# Mutating a minibinder against an NTF2 domain-containing protein

The target is an NTF2 domain-containing protein from Lophotrochozoa, and the sequence used here may be just one domain of it.

Target sequence: MIATWSMTVTMILIVIKKLYLDTATLVWNGTSVTGAGEILQFHEGLPSSVHTVECLDSQPILSVVTQDQTTIIVTVGGTVKYEGNAQKTFSQNFMLTAQDSSWRVVTDCMRTFD

The 80-residue minibinder starts as: EEEEEEEEDEEFRLLSLALRRWIMIAEAVVRAALRYADDEDKEKLEELLEVIDKMEEAFEKKDVKELIKLMRKLVRILSR

Predicted structure:
Amino acid sequence: MIATWSMTVTMILIVIKKLYLDTATLVWNGTSVTGAGEILQFHEGLPSSVHTVECLDSQPILSVVTQDQTTIIVTVGGTVKYEGNAQKTFSQNFMLTAQDSSWRVVTDCMRTFD
Amino acid sequence: EEEEEEEEDEEFRLLSLALRRWIMIAEAVVRAALRYADDEDKEKLEELLEVIDKMEEAFEKKDVKELIKLMRKLVRILSR
């Protein structure tokens, strides 16, 4: 139904607004995108994909660098299957910050490999 | 009846295209945040992870109604 799709789009926008800072940045296979809304729009142009996470590591950034703001670096590795394409290995990293009991993405960098 | 089934299949395709990638990202964020969150934040993060895990199960079963229900719950938790 058209109503279900409209509600789905609205809910996805809310998720992105709560998951990413408004000024967050993405680098996807070398392409730079700035802004949470622009990141959403960029992903809408990609084929459907299923990711399988095989490893996840994280560590905090030294507080002297972040002026005592809680910030962590997350590294993700695994495989991704894009519709119509062979499965690939991917690597992705995030910088997360904690603000007002909310954990948000500051930067997102993703790379696929054959 | 046939139109209804075609609408559900299209709904699942659109949900998969629009949402599934973001759920993987949300899971990574929540799992990483849980390692460093204080007790104040952990309860909300655990609620989020539970919903995310159920959404992944619902994607495997192609259960559109459950996905929509879980999406509403996810938004409600994120909005607190």
């Amino acid at each position: 139904m058209i109503a279900t799709w409209s509600m789905t789009v609205t809910m996805i926008l809310i998720v992105i607004k709560k998951l990413y800072l408004d000024t967050a940045t993405l680098v996807w296979n070398g392409t730079s995108v700035t802004g949470a809304g622009e990141i959403l729009q960029f992903h809408e142009g990609l084929p459907s994909s299923v990711h399988t996470v095989e490893c996840l590591d994280s560590q905090p950034i030294l507080s002297v660098v972040t002026q005592d703001q809680t910030t962590i670096i997350v590294t993700v590795g695994g495989t991704v299957k894009y519709e119509g394409n062979a499965q690939k290995t991917f690597s992705q990293n995030f910088m997360l910050t904690a603000q007002d009991s909310s954990w948000r993405v500051v930067t997102d960098c993703m790379r696929t490999f054959d | 009846e046939e139109e209804e089934e075609e609408e559900e299949d299209e709904e699942f395709r659109l949900l998969s295209l629009a949402l599934r990638r973001w759920i993987m990202i949300a899971e990574a964020v929540v799992r990483a945040a849980l390692r460093y969150a204080d007790d104040e934040d952990k309860e909300k993060l655990e609620e989020l992870l539970e919903v995310i895990d159920k959404m992944e199960e619902a994607f495997e079963k192609k259960d559109v109604k459950e996905l929509i229900k879980l999406m509403r719950k996810l938004v409600r938790i994120l909005s607190r």

The target's site combines helices and strands. The helices supply hydrophobic side chains such as Trp5, Met11, Ile12 and Leu19, and the strands add Val74, Phe94, Leu96 and Trp103. Polar groups lie along the stretch from His43 to His51 and around Ser58.

All structures and binding outcomes described here are computed, not measured. Mutations are always in the binder, and each mutant is built from, and compared with, the best design so far.

## 1. Arg21→Pro

Arg21, in the binder's first helix, hydrogen-bonds to target Ser49 and the backbone of His43 and Pro47, while lying against His43, Leu46 and His51. With proline, the modelled interaction gets weaker.

Pro21 only grazes target Ser49 and His51, and a new salt bridge from binder Arg13 to target Glu83 does not make up the difference. The likely cause is that proline cannot donate hydrogen bonds, and it may also distort the helix.

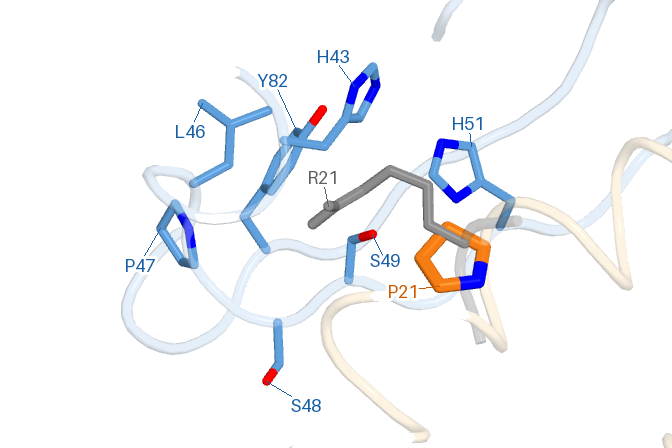
Arg21→Pro near target His43, Pro47, Ser49 and His51, with the old side chain gray, the new one orange and target residues blue. These views use one predicted model apiece and draw its polar contacts as dashes; only those that persist from model to model count as bonds in the text.

## 2. Leu14→Arg

Leu14, earlier in the same helix, rests against target Trp5. Arginine is predicted to be tolerated, but brings no gain and is not kept.

Arg14 still meets that tryptophan, probably because its long side chain can cover an aromatic ring much as leucine does.

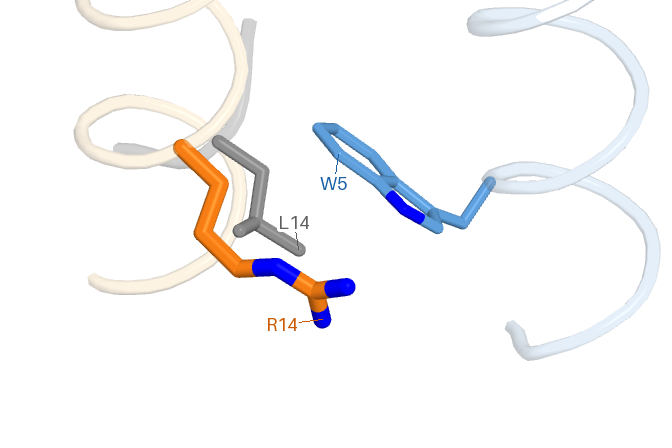
Leu14→Arg beside target Trp5.

## 3. Leu15→Lys and Ile25→Met

In the first helix, Leu15 touches target Thr8, and Ile25 touches target Leu19 and Phe94. The pair is expected to hurt.

Lys15 now contacts target Trp5 and Met25 contacts target Tyr20, while binder Leu14, Arg20 and Arg21 lose some packing. Flexible side chains may seat the helix less well, though neither mutation can be blamed individually.

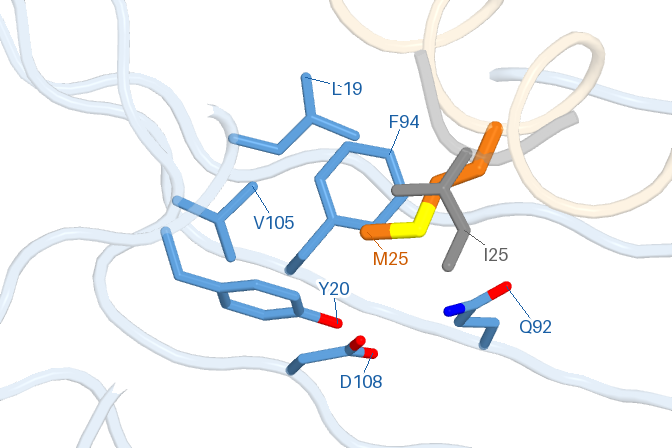
Ile25→Met among target Leu19, Tyr20 and Phe94.

## 4. Ser16→Asn

Ser16, also in the first helix, makes only glancing contact with target Ser48. The modelled interaction is essentially unchanged, and serine stays.

Asparagine is just as loosely engaged, which suggests that neither polar side chain contributes much here.

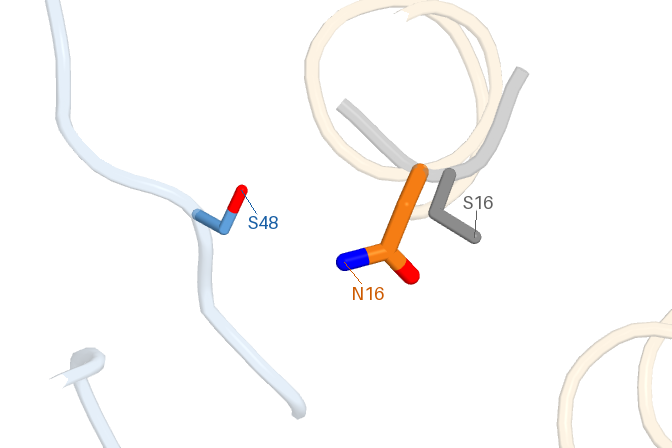
Ser16→Asn near target Ser48.

## 5. Arg21→Pro and Tyr36→His

Arg21 holds its hydrogen-bond network, while Tyr36, at the end of the first helix, bonds to the backbone of target Ser58 and touches Ser58, Pro60 and Ile72. Replacing both is predicted to be damaging.

His36 hydrogen-bonds to target Ser58 and still reaches Ile72, but Pro21 loses the network and binder Arg35 loses its bond to target Ser58. Since proline alone already weakens the modelled interaction, the result says little about histidine.

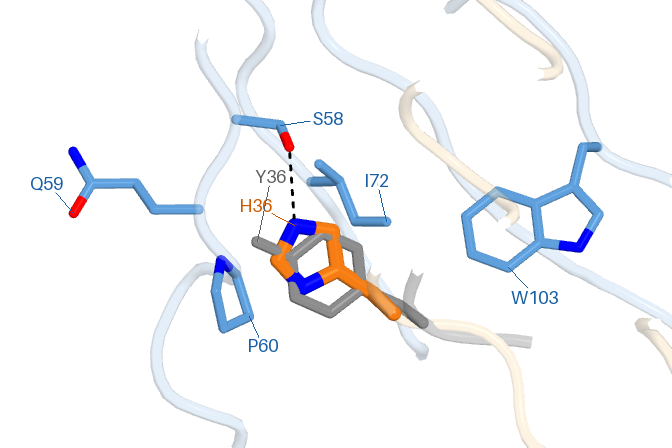
Tyr36→His beside target Ser58, Pro60 and Ile72.

## 6. Ala33→Trp and Arg35→Leu

Late in the first helix, Ala33 sits against target Trp103 and Arg35 hydrogen-bonds to target Ser58. The modelled interaction gets far weaker.

No reliable bound arrangement emerges. Tryptophan may be too large for the space, and leucine cannot supply arginine's hydrogen bond, but the two effects cannot be separated.

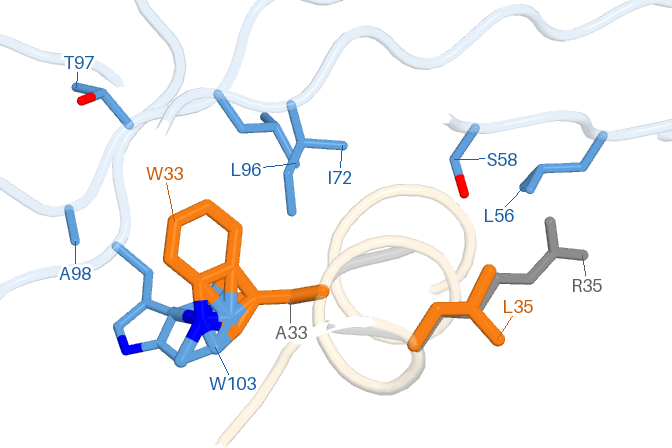
Ala33→Trp and Arg35→Leu with target Leu56, Ser58 and Trp103.

## 7. Val29→Asp

Val29 projects from the first helix onto target Leu19 and Leu96. Aspartate is predicted to be severely damaging.

The binder can no longer be placed with confidence. A plausible reason is the cost of stripping water from a charged group to bury it between leucines.

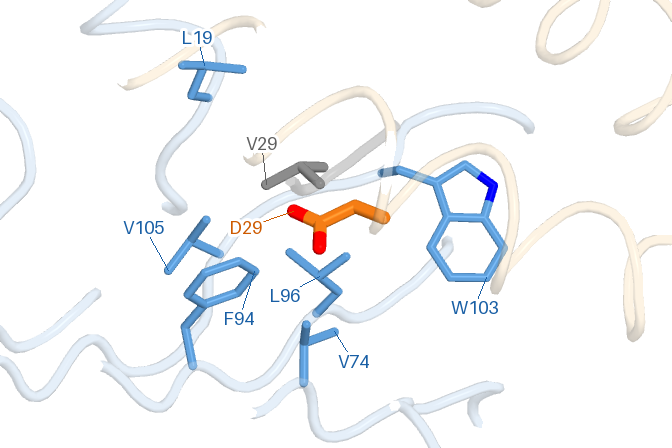
Val29→Asp among target Leu19, Phe94 and Leu96.

## 8. Ile25→Tyr and Arg72→His

Ile25 contacts target Leu19 and Phe94, and Arg72, in the third helix, contacts target Met11. This mutant is expected to hurt greatly.

His72 keeps the methionine contact. Tyr25 retains target Phe94 but trades Leu19 for His51, and binder Arg21 stops packing against target His43 and Leu46. The bulky ring may displace the arginine one turn away, although histidine could share responsibility.

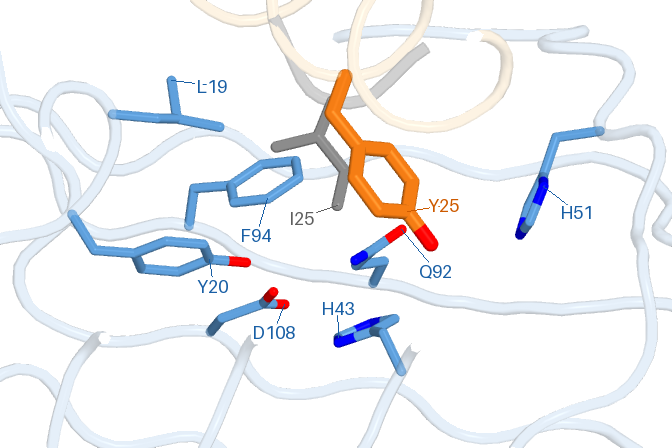
Ile25→Tyr with target Leu19, His51 and Phe94.

## 9. Met24→Leu

Met24, midway along the first helix, spans target His51 and Val53. Leucine makes the modelled interaction weaker.

Leu24 reaches only the histidine, and binder Val29 loses contact with target Leu19. Despite some new packing elsewhere, the shorter, branched side chain seems to fit this strand less well than methionine.

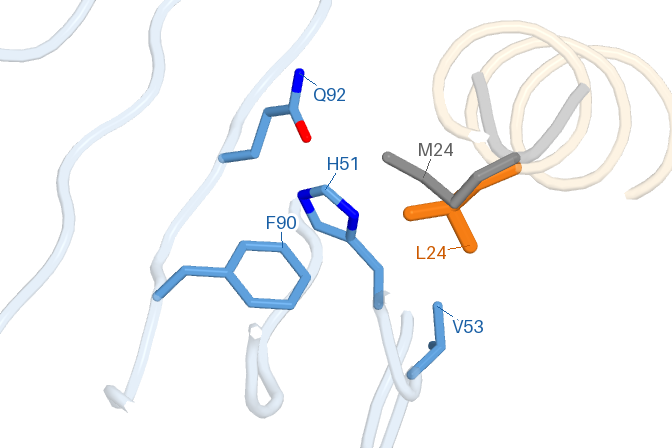
Met24→Leu beside target His51 and Val53.

## 10. Ile25→Thr

Ile25, which lies against target Leu19 and Phe94, now changes alone. The predicted damage is large.

Thr25 merely brushes target Gln92 and Phe94. Binder Arg21 also loses its hydrogen bonds to target Pro47 and Ser49 and its contact with Leu46. A smaller, polar residue probably underfills this hydrophobic spot and unsettles its neighbour.

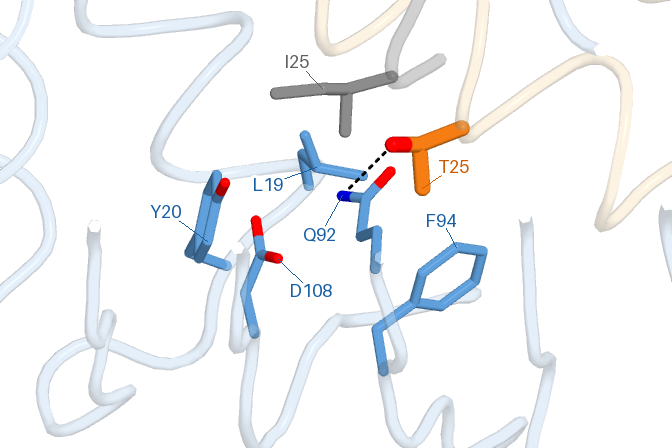
Ile25→Thr near target Leu19, Gln92 and Phe94.

## 11. Val29→Tyr

Val29, between target Leu19 and Leu96, is exchanged for an aromatic residue. The modelled interaction becomes much weaker.

There is no trustworthy complex to inspect, but crowding is a reasonable inference. Together with the aspartate result, this points to a position that needs a compact, nonpolar side chain.

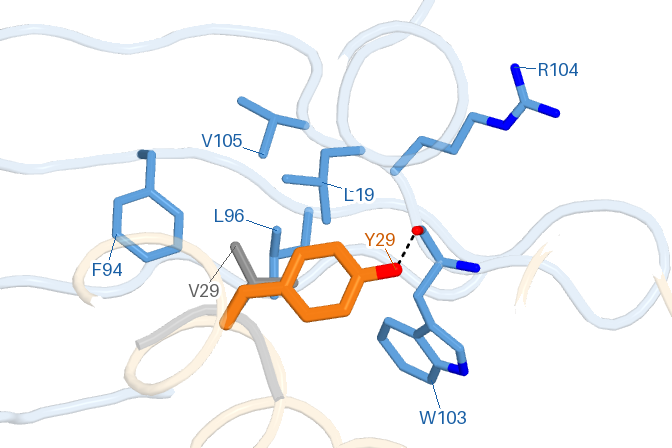
Val29→Tyr among target Leu19, Leu96 and Trp103.

## 12. Arg21→Ser and Ala37→Thr

Arg21 bonds to target His43, Pro47 and Ser49, while Ala37, in the loop after the first helix, touches target Trp103. Together the mutations are expected to hurt badly.

The binder's placement becomes uncertain. Serine is probably too short to rebuild arginine's network, and threonine might crowd the tryptophan, but neither is tested alone.

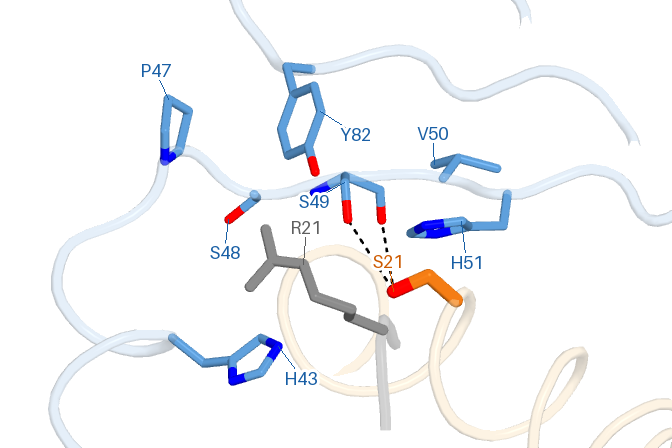
Arg21→Ser with target His43, Pro47 and Ser49.

## 13. Met71→Leu

Met71, in the third helix, lies against target Met11 and Ile12. Leucine is predicted to be advantageous, and this mutant replaces the starting sequence as the best design so far.

Leu71 keeps only target Met11, but binder Leu19, Ala26 and Leu74 gain contacts with target Ile12, Leu19 and Val15, respectively. Leucine may let the helices settle more snugly. However, the binder Leu19 and Leu74 contacts also appear in mutants predicted to be weaker, so they are an incomplete explanation.

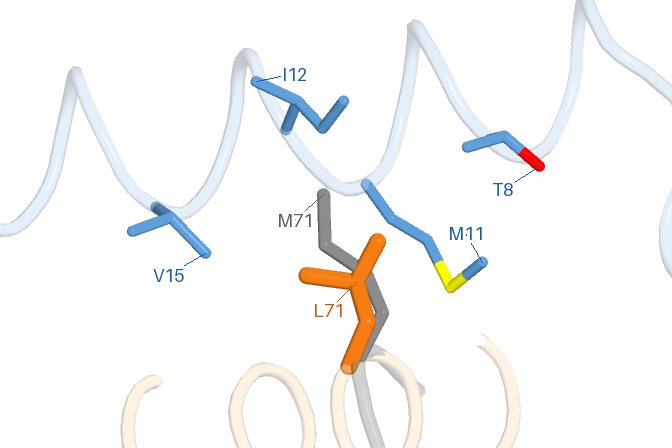
Met71→Leu beside target Met11, Ile12 and Val15.

## 14. Trp22→Phe

In the design carrying Leu71, Trp22 of the first helix nestles among target Ile16, Tyr20, Leu40 and His43. Phenylalanine is predicted to be tolerated, with no clear advantage, so tryptophan remains.

Phe22 keeps those partners and adds target Leu19 and Ile39. Either aromatic ring appears to suit the pocket, and extra contacts need not mean stronger predicted binding.

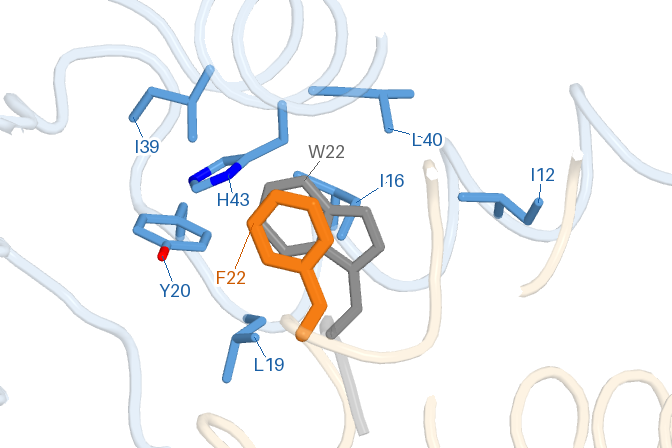
Trp22→Phe among target Ile16, Tyr20, Leu40 and His43.

## 15. Leu15→Tyr and Tyr36→His

Leu15 now only skims target Trp5 and Thr8. Tyr36 bonds to the backbone of target Ser58 and touches Ser58, Gln59, Pro60 and Ile72. The modelled interaction gets stronger, and both mutations are carried forward alongside Leu71.

Tyr15 packs against target Trp5 and Thr8 and hydrogen-bonds to the latter. His36 gives up target Pro60 but hydrogen-bonds to Ser58. Binder Arg21 gains a bond to target His43, and binder Arg35 switches from target Ser58 to the Leu56 backbone. Tyrosine's ring and hydroxyl plausibly suit the mixed aromatic and polar patch, though neither mutation is isolated.

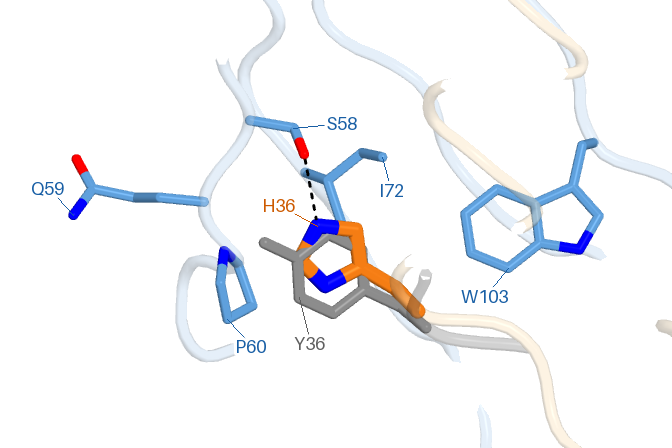
Tyr36→His with target Ser58, Gln59, Pro60 and Ile72.

## 16. Ile25→Val and Ile68→Leu

Ile25 at this stage contacts target Tyr20 and Phe94, while Ile68, in the third helix, scarcely reaches target Thr4, Thr8 and Met11. The combination is expected to hurt and is not kept.

Both replacements retain these contacts, yet binder Arg21 loses its bonds to the backbone of target His43 and Pro47 and its packing against Leu46. Every mutant altering position 25 costs Arg21 some contact, suggesting that isoleucine helps position it, although Leu68 may contribute here.

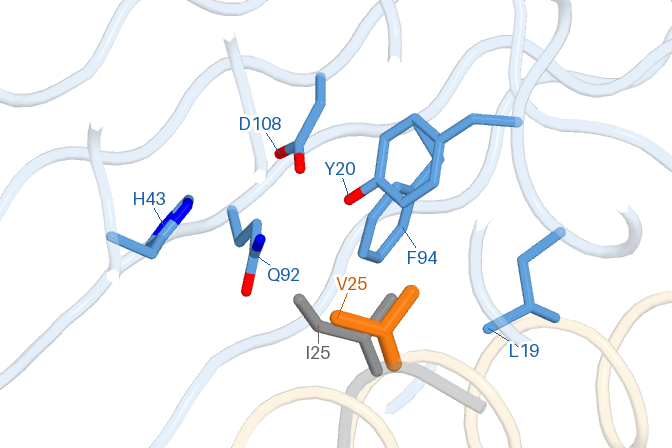
Ile25→Val near target Tyr20, His43 and Phe94.

## 17. Ala32→Gly

Ala32, in the first helix, touches target Val74. Glycine leaves the modelled interaction about the same, and alanine is retained.

Gly32 makes only marginal contact, but binder Glu27, Ala28 and Arg31 now meet target Val53, Phe94 and Leu56, respectively. These gains may offset the missing methyl group.

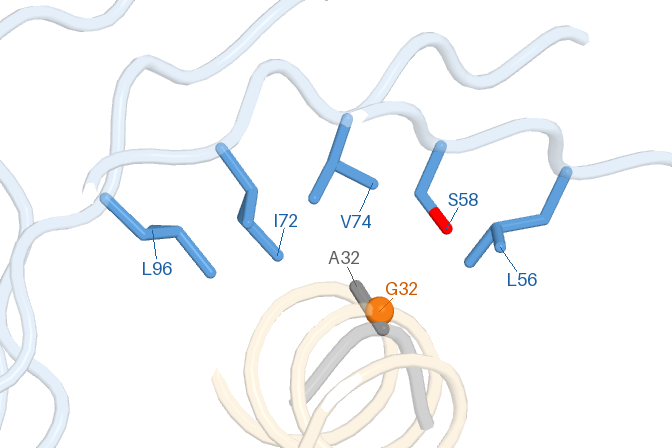
Ala32→Gly near target Leu56, Ile72 and Val74.

## The final design and what the target wants

The best design overall carries Leu15→Tyr, Tyr36→His and Met71→Leu. Its interface is confidently predicted, and its modelled interaction is far stronger than that of the starting design.

Final sequence: EEEEEEEEDEEFRLYSLALRRWIMIAEAVVRAALRHADDEDKEKLEELLEVIDKMEEAFEKKDVKELIKLLRKLVRILSR

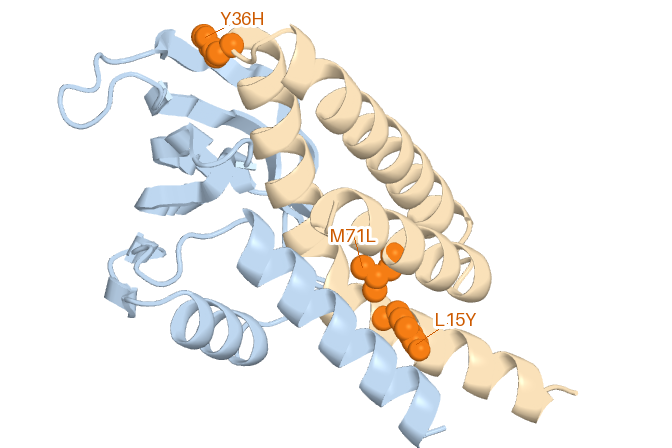
The final complex, with the target pale blue, the binder pale orange and the side chains that differ from the start as orange spheres.

The predictions favor a first helix built around binder Arg21, Ile25 and Val29. Position 21 calls for a long hydrogen-bond donor reaching target His43, Pro47 and Ser49. Position 25 does best with isoleucine against target Tyr20 and Phe94, and position 29 with a compact hydrophobic residue between target Leu19 and Leu96.

Around this core, they favor an aromatic ring at binder position 22, methionine at 24, leucine at 71, and tyrosine at 15 paired with histidine at 36. Positions 14, 16 and 32 tolerate the replacements tried.

They argue against proline at 21, a small polar residue at 25, and negative charge or bulk at 29. Other replacements at 21 and 25, and larger residues at 33 and 37 facing target Trp103, also look risky, though that evidence comes only from paired mutations.